Designing a minibinder against an EthD domain-containing protein

Gly79 of the target has no side chain, so it leaves an open patch on a helix where a binder can lie close.

That target is an EthD domain-containing protein from Actinomycetes, with this sequence: MTNAIMVVKTNPVGGREDEFNAWYSGQHVPEILRVPGFVGARRYVALDQPVDDGGDAGFRYVAIYEIEGPVPDALAALGAAGIEPSPAMDERTSVAVYTTFPPKP

The starting design was a minibinder of 78 residues: SEAEEKLERGEAVVFKLKKRNIMAIISRSPYNKDKYVLMEVKYDPEYNVYNIKPKILEKEEAFKKVREYLKLIKEEQQ

All the structures and binding effects here were computed, and none was measured.

In the starting model, the binder's second and third strands lay across the target helix around Leu75 and Gly79. Its fourth strand paired with the target strand carrying Val95 and Val97, and one of its loops reached toward target Glu84.

The first candidate combined Y31W, in that loop, with Y50R, in the fourth strand. Predicted binding went down sharply. Binder Tyr31 had hydrogen-bonded to target Glu31 and leaned on Glu84, while binder Tyr50 had rested against target Val71, Leu75 and Val97. The variant could not be placed reliably, so it offered no new contacts to interpret. A charged arginine plausibly suited that greasy patch poorly, but either swap could have been responsible.

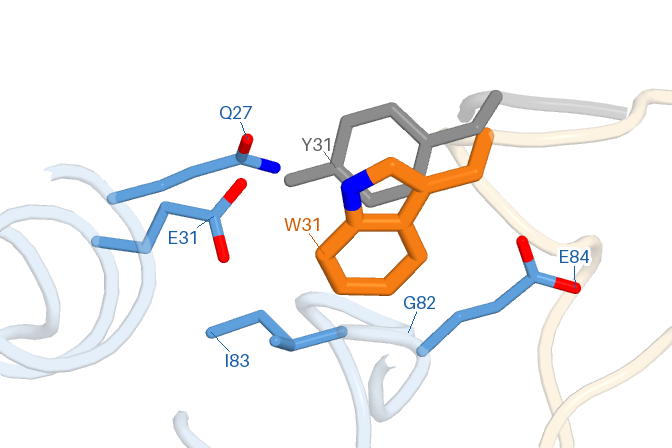
Y31W laid onto the earlier pose near target Glu31 and Glu84, with the old side chain gray, the new one orange and target residues blue. Here and below, any dashes link polar atoms that lie close in one sampled model; the discussion ignores those that don't recur across predictions.

Next came K35R, in the third strand. The modelled interaction gained strength over the starting design. The lysine had only grazed target Glu84, whereas the arginine formed a salt bridge with it, probably helped by its longer reach and broad charged tip. The swap was kept.

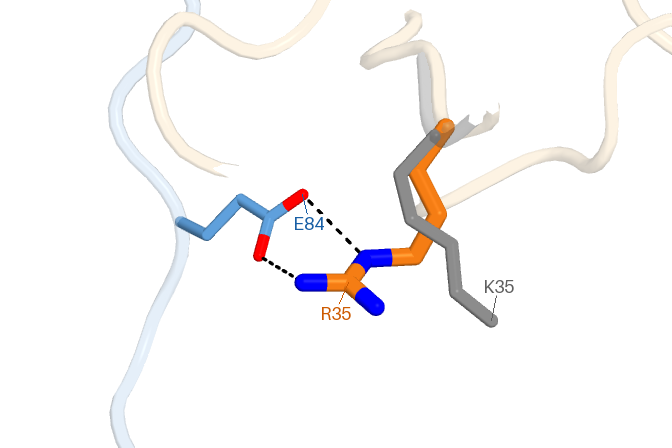
K35R beside target Glu84.

A12P, in a loop, was paired with S27A, in the second strand. Set against the best design so far, this candidate was a stronger predicted binder. Both positions touched target Ala80 before and after, and Ala27 gave up the serine's hydrogen bond to the backbone of target Gly79. Proline may have steadied the loop, or alanine may have suited the nonpolar surface. Both were carried forward.

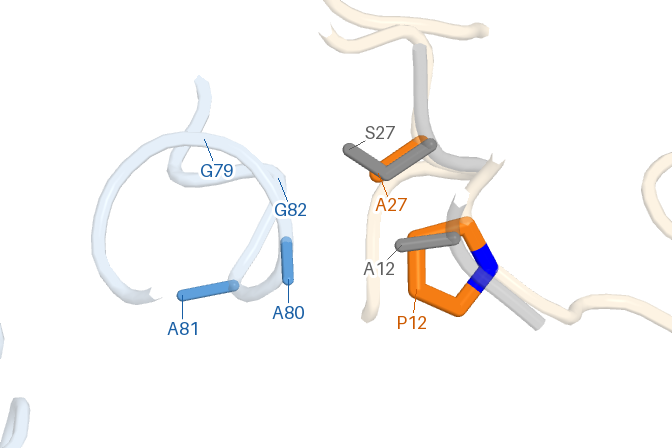
S27A and A12P near target Gly79 and Ala80.

Following the loop swap Y31K, computed binding was enhanced. The tyrosine's hydrogen bond to target Glu31 became a salt bridge from the lysine, suggesting that this acidic corner of the target welcomed another positive charge. Lys31 stayed in the binder.

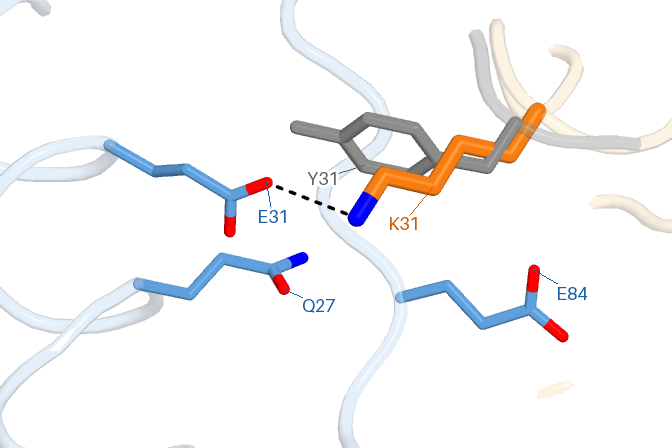
Y31K with target Gln27, Glu31 and Glu84.

Then came I25F and I52F, in the second and fourth strands. Predicted binding went down. Phe25 kept the contacts with target Ala76 and Gly79, and Phe52 added target Met6 and Leu78 to Leu75 and Val95. Elsewhere, though, binder Met23 lost target Leu75 and Ala76, and binder Val41 lost Leu75. The bulky rings may have propped the sheet away from the helix, and both isoleucines were retained.

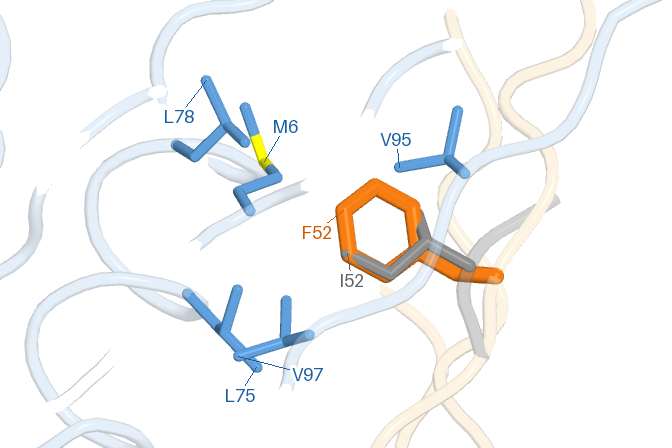
I52F among target Met6, Leu75, Leu78 and Val95.

With M39N, in the third strand, the modelled interaction lost strength against the best design so far. Methionine had stretched across target Leu75, Leu78 and Gly79, but asparagine reached only Gly79. A short polar group was apparently a poor substitute for a flexible hydrophobic chain beside two leucines.

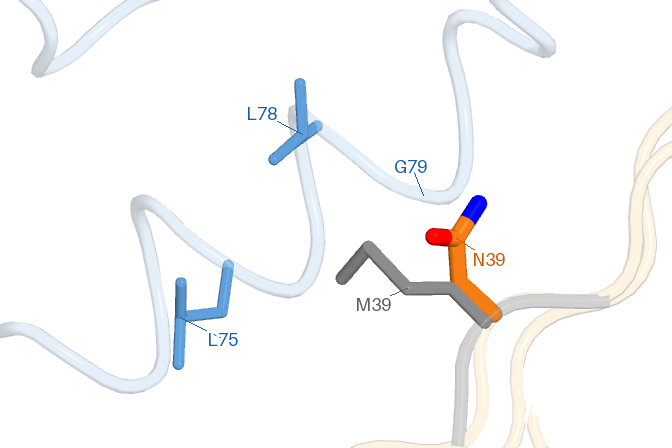
M39N facing target Leu75, Leu78 and Gly79.

The R28Q candidate, altered in the second strand, was predicted to be a roughly equivalent binder. Both side chains merely brushed target Gly82, so the charge seemed to matter little there. The binder kept Arg28.

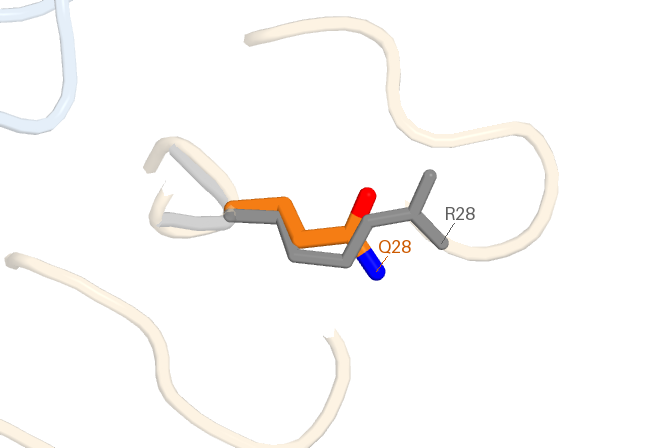
R28Q, with no target residue near enough to be drawn.

Following A27S and V37I, in the second and third strands, computed binding was reduced. Serine regained its hydrogen bond to the backbone of target Gly79, and isoleucine met target Gly82 and Glu84 just as valine had. These contacts did not explain the loss, but restoring a hydrogen bond was evidently no guarantee of improvement. Neither swap was kept.

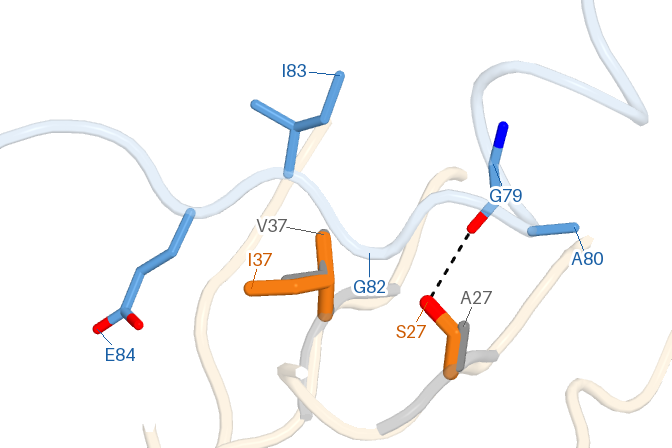
V37I and A27S near target Gly79, Ala80, Gly82 and Glu84.

In the same two strands, R28Y was combined with V37L. Predicted binding fell. Tyr28 stayed at the fringe of target Gly82, while Leu37 added target Ile83 to the valine's contacts with Gly82 and Glu84. Nothing there accounted for the decline, and the pair was dropped.

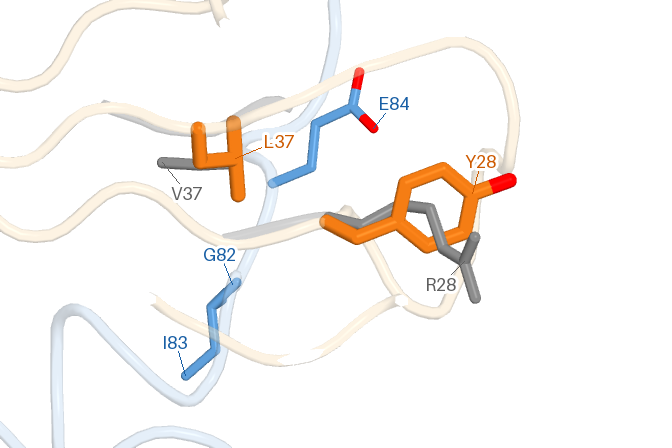
V37L and R28Y with target Gly82, Ile83 and Glu84.

Another candidate joined the loop swap P12M to N51M, in the fourth strand. Its modelled interaction lost a great deal of strength. Met12 still touched target Ala80, and position 51 remained only marginally in contact with target Val95 and Ala96. However, binder Met23 came away from target Leu75 and Ala76. Losing the rigid proline might have shifted the fit, though the two swaps were not tested separately.

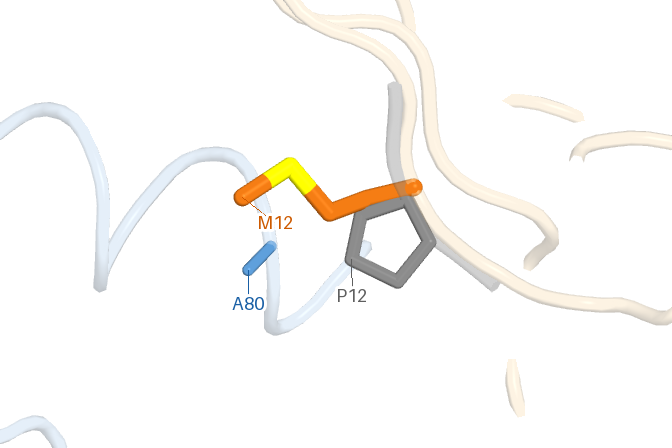
P12M beside target Ala80.

The loop variant D34K, set against the best design so far, was an equivalent binder by prediction. Neither residue made lasting contact with the target, which probably explains why even a charge reversal had so little effect. It was not adopted.

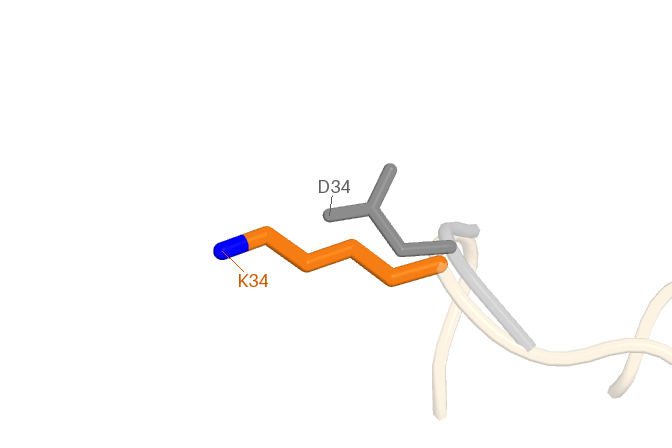
D34K, with no target residue close enough to appear.

Following V37L alone, computed binding was essentially unaltered. Leucine kept the contact with target Gly82 and lost the one with Glu84, and the binder stayed with valine. Since leucine was tolerated by itself, the earlier decline with R28Y and V37L probably involved the tyrosine or the combination.

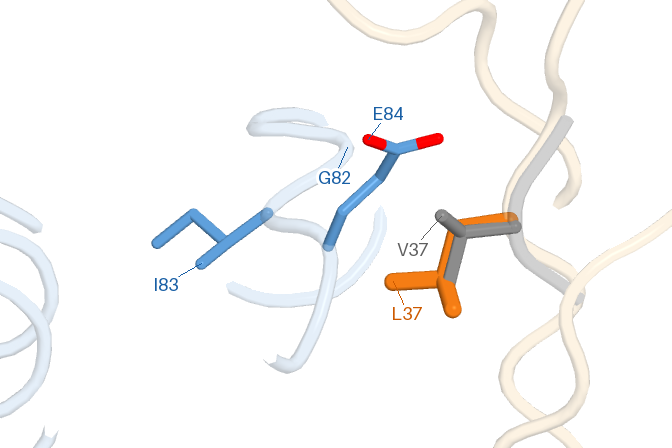
V37L near target Gly82, Ile83 and Glu84.

With I25N, in the second strand, predicted binding went down steeply. Isoleucine had covered target Ala76 and Gly79, and asparagine touched only the glycine. Such small target residues leave the binder to fill the space, and an amide probably filled it poorly while paying a price for leaving water. Ile25 remained.

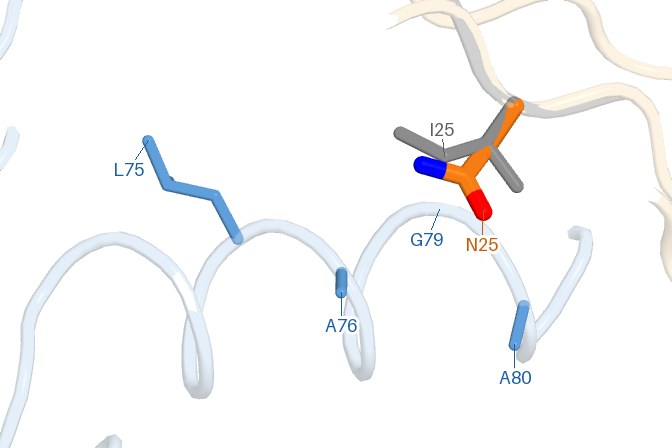
I25N facing target Leu75, Ala76, Gly79 and Ala80.

Next, Y50F removed a hydroxyl group from the fourth strand. The modelled interaction lost strength. Phenylalanine kept the contacts with target Val71 and Leu75 and the backbone hydrogen bond to Val97, but no longer nestled against Val97. That loss may have outweighed a new contact between binder Ile52 and target Met6. The tyrosine stayed.

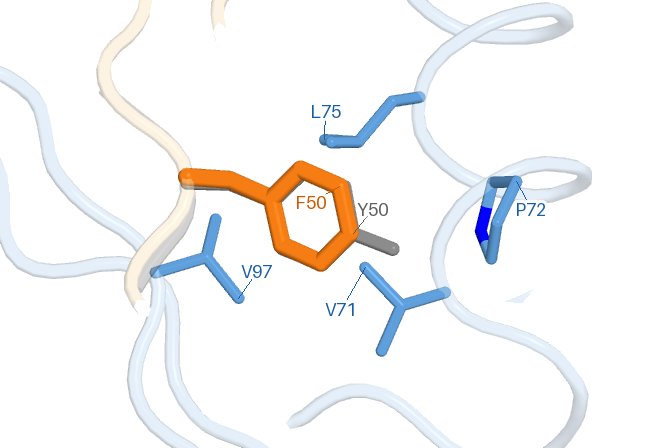
Y50F among target Val71, Pro72, Leu75 and Val97.

The loop variant S29F was a weaker predicted binder than the best design so far. Serine had hydrogen-bonded to target Glu84, whereas phenylalanine lay against Gly82, Glu84 and Pro85. Binder Met23 and Tyr50 picked up target Pro72, but binder Pro30 lost target Gly82 and binder Val37 lost target Glu84. The ring seemed to have cost a useful polar bond and displaced its neighbours.

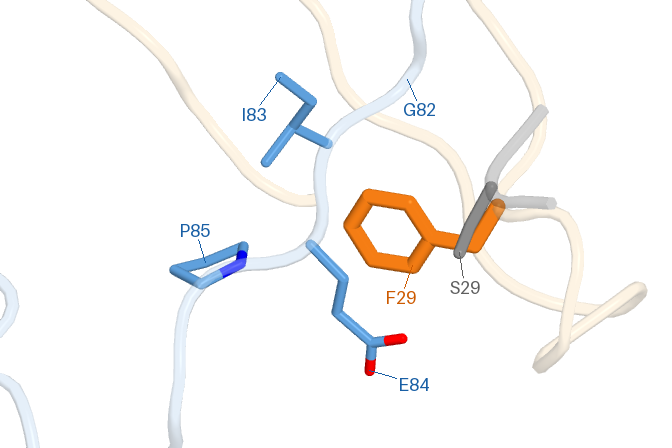
S29F with target Gly82, Glu84 and Pro85.

Following M23Q, in the second strand, together with the loop reversal K31Y, computed binding was reduced. Methionine had rested on target Leu75 and Ala76, while glutamine only skimmed Pro72 and Ala76. Tyrosine turned the salt bridge with target Glu31 back into a hydrogen bond. Either change could have contributed, and neither was kept.

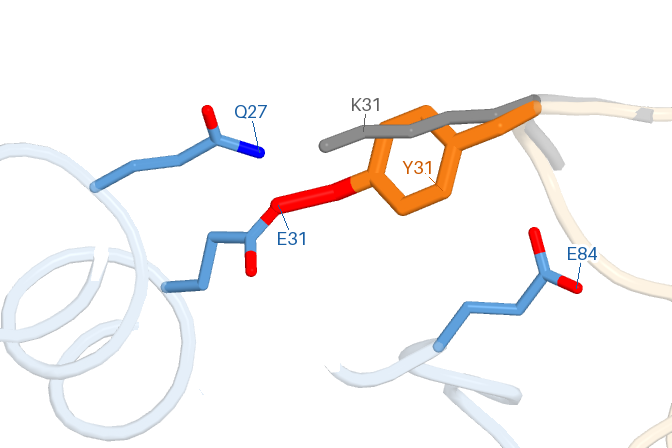
K31Y near target Gln27, Glu31 and Glu84.

Then P30K, in the loop, was paired with P54I, in the fourth strand. Predicted binding went up. Binder Pro30 had simply touched target Gly82, but Lys30 touched Ala81 as well and made a backbone-to-backbone hydrogen bond with Gly82. Proline lacks a backbone amide hydrogen, so replacing it may have mattered more than adding a charge. Position 54 went from faint contact with target Thr93 and Val95 to no persistent contact, although an indirect contribution remained possible. Both swaps were carried forward.

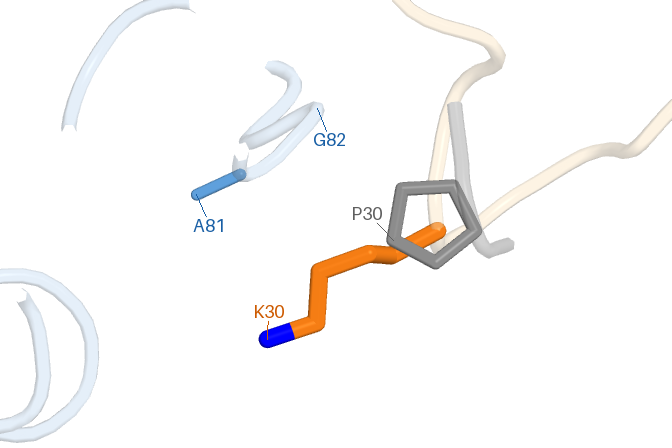
P30K beside target Ala81 and Gly82.

Y50F was then tried on this updated design. The modelled interaction kept about the same strength. This time phenylalanine preserved the contacts with target Val71, Leu75 and Val97, along with the backbone bond. Taken together, the two tests suggested that seating the ring against Val97 mattered more than the hydroxyl itself. Tyr50 was retained.

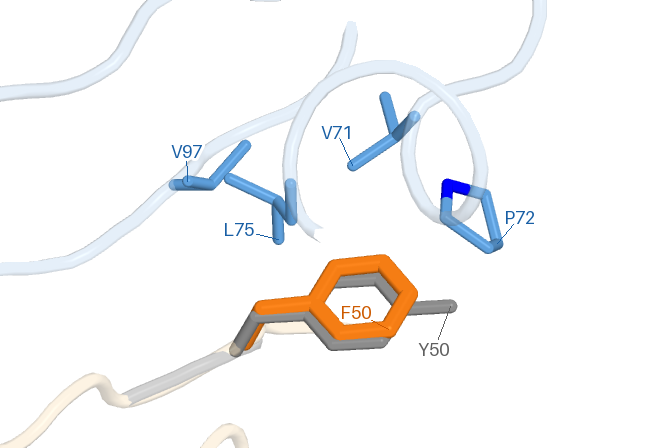
Y50F in the updated design, with target Val71, Leu75 and Val97.

The I52L candidate, also in the fourth strand, was predicted to be an equivalent binder. Leucine, like isoleucine, met target Leu75 and Val95 and held the backbone hydrogen bond to Val95. The position appeared to tolerate different branching at the same size, and the swap was not adopted.

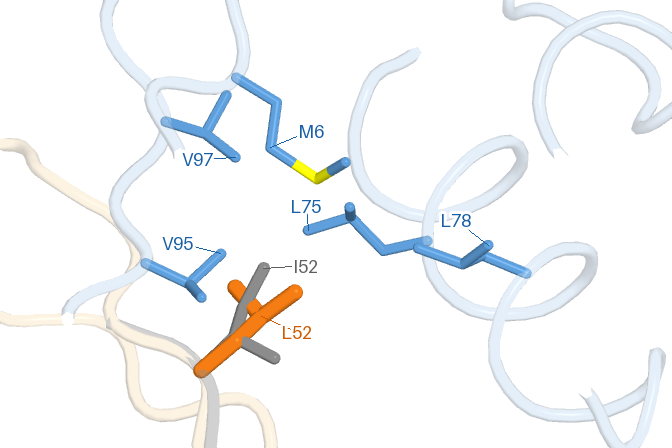
I52L among target Met6, Leu75, Leu78 and Val95.

The best design overall therefore carried A12P, S27A, P30K, Y31K, K35R and P54I. It was predicted to bind far better than the start, and its interface was modelled with confidence. Here is its sequence: SEAEEKLERGEPVVFKLKKRNIMAIIARSKKNKDRYVLMEVKYDPEYNVYNIKIKILEKEEAFKKVREYLKLIKEEQQ

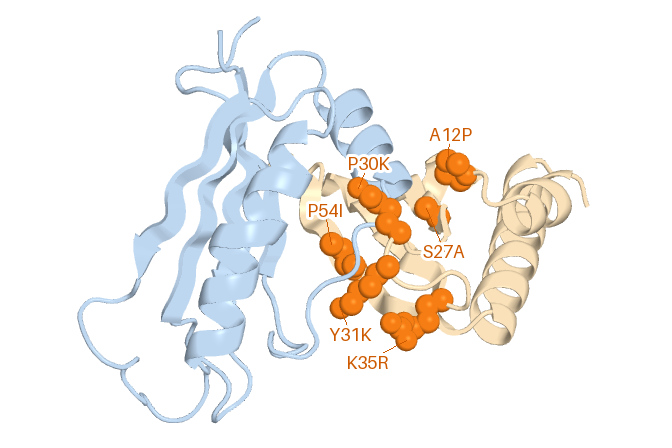
The whole final complex, with the target pale blue, the binder pale orange and side chains that differ from the start as orange spheres.

So what does this target want? Over its helix, from Leu75 to Gly79, the predictions favored medium-sized hydrophobic side chains, supplied by binder Met23, Ile25 and Met39, with Val41 alongside. Next to target Ala80, they favored the compact binder pair Pro12 and Ala27. Along target Val95 and Val97, they favored backbone pairing, with an aromatic ring at binder position 50, most reliably tyrosine, and isoleucine or leucine at 52.

Around the target's loop, the preference turned polar. Binder Ser29 and Arg35 engaged target Glu84, and the backbone of binder Lys30 bonded to target Gly82. Lysine was also favored at binder position 31, although in the final model it lay against target Glu84 and no longer bridged to Glu31.

The predictions argued against short polar residues at binder positions 25 and 39 and a bulky ring at 29. Less certainly, because the swaps came in pairs, they argued against phenylalanines at 25 and 52 and arginine at 50. A larger side chain could add contacts of its own and still lower predicted binding when its neighbours lost theirs.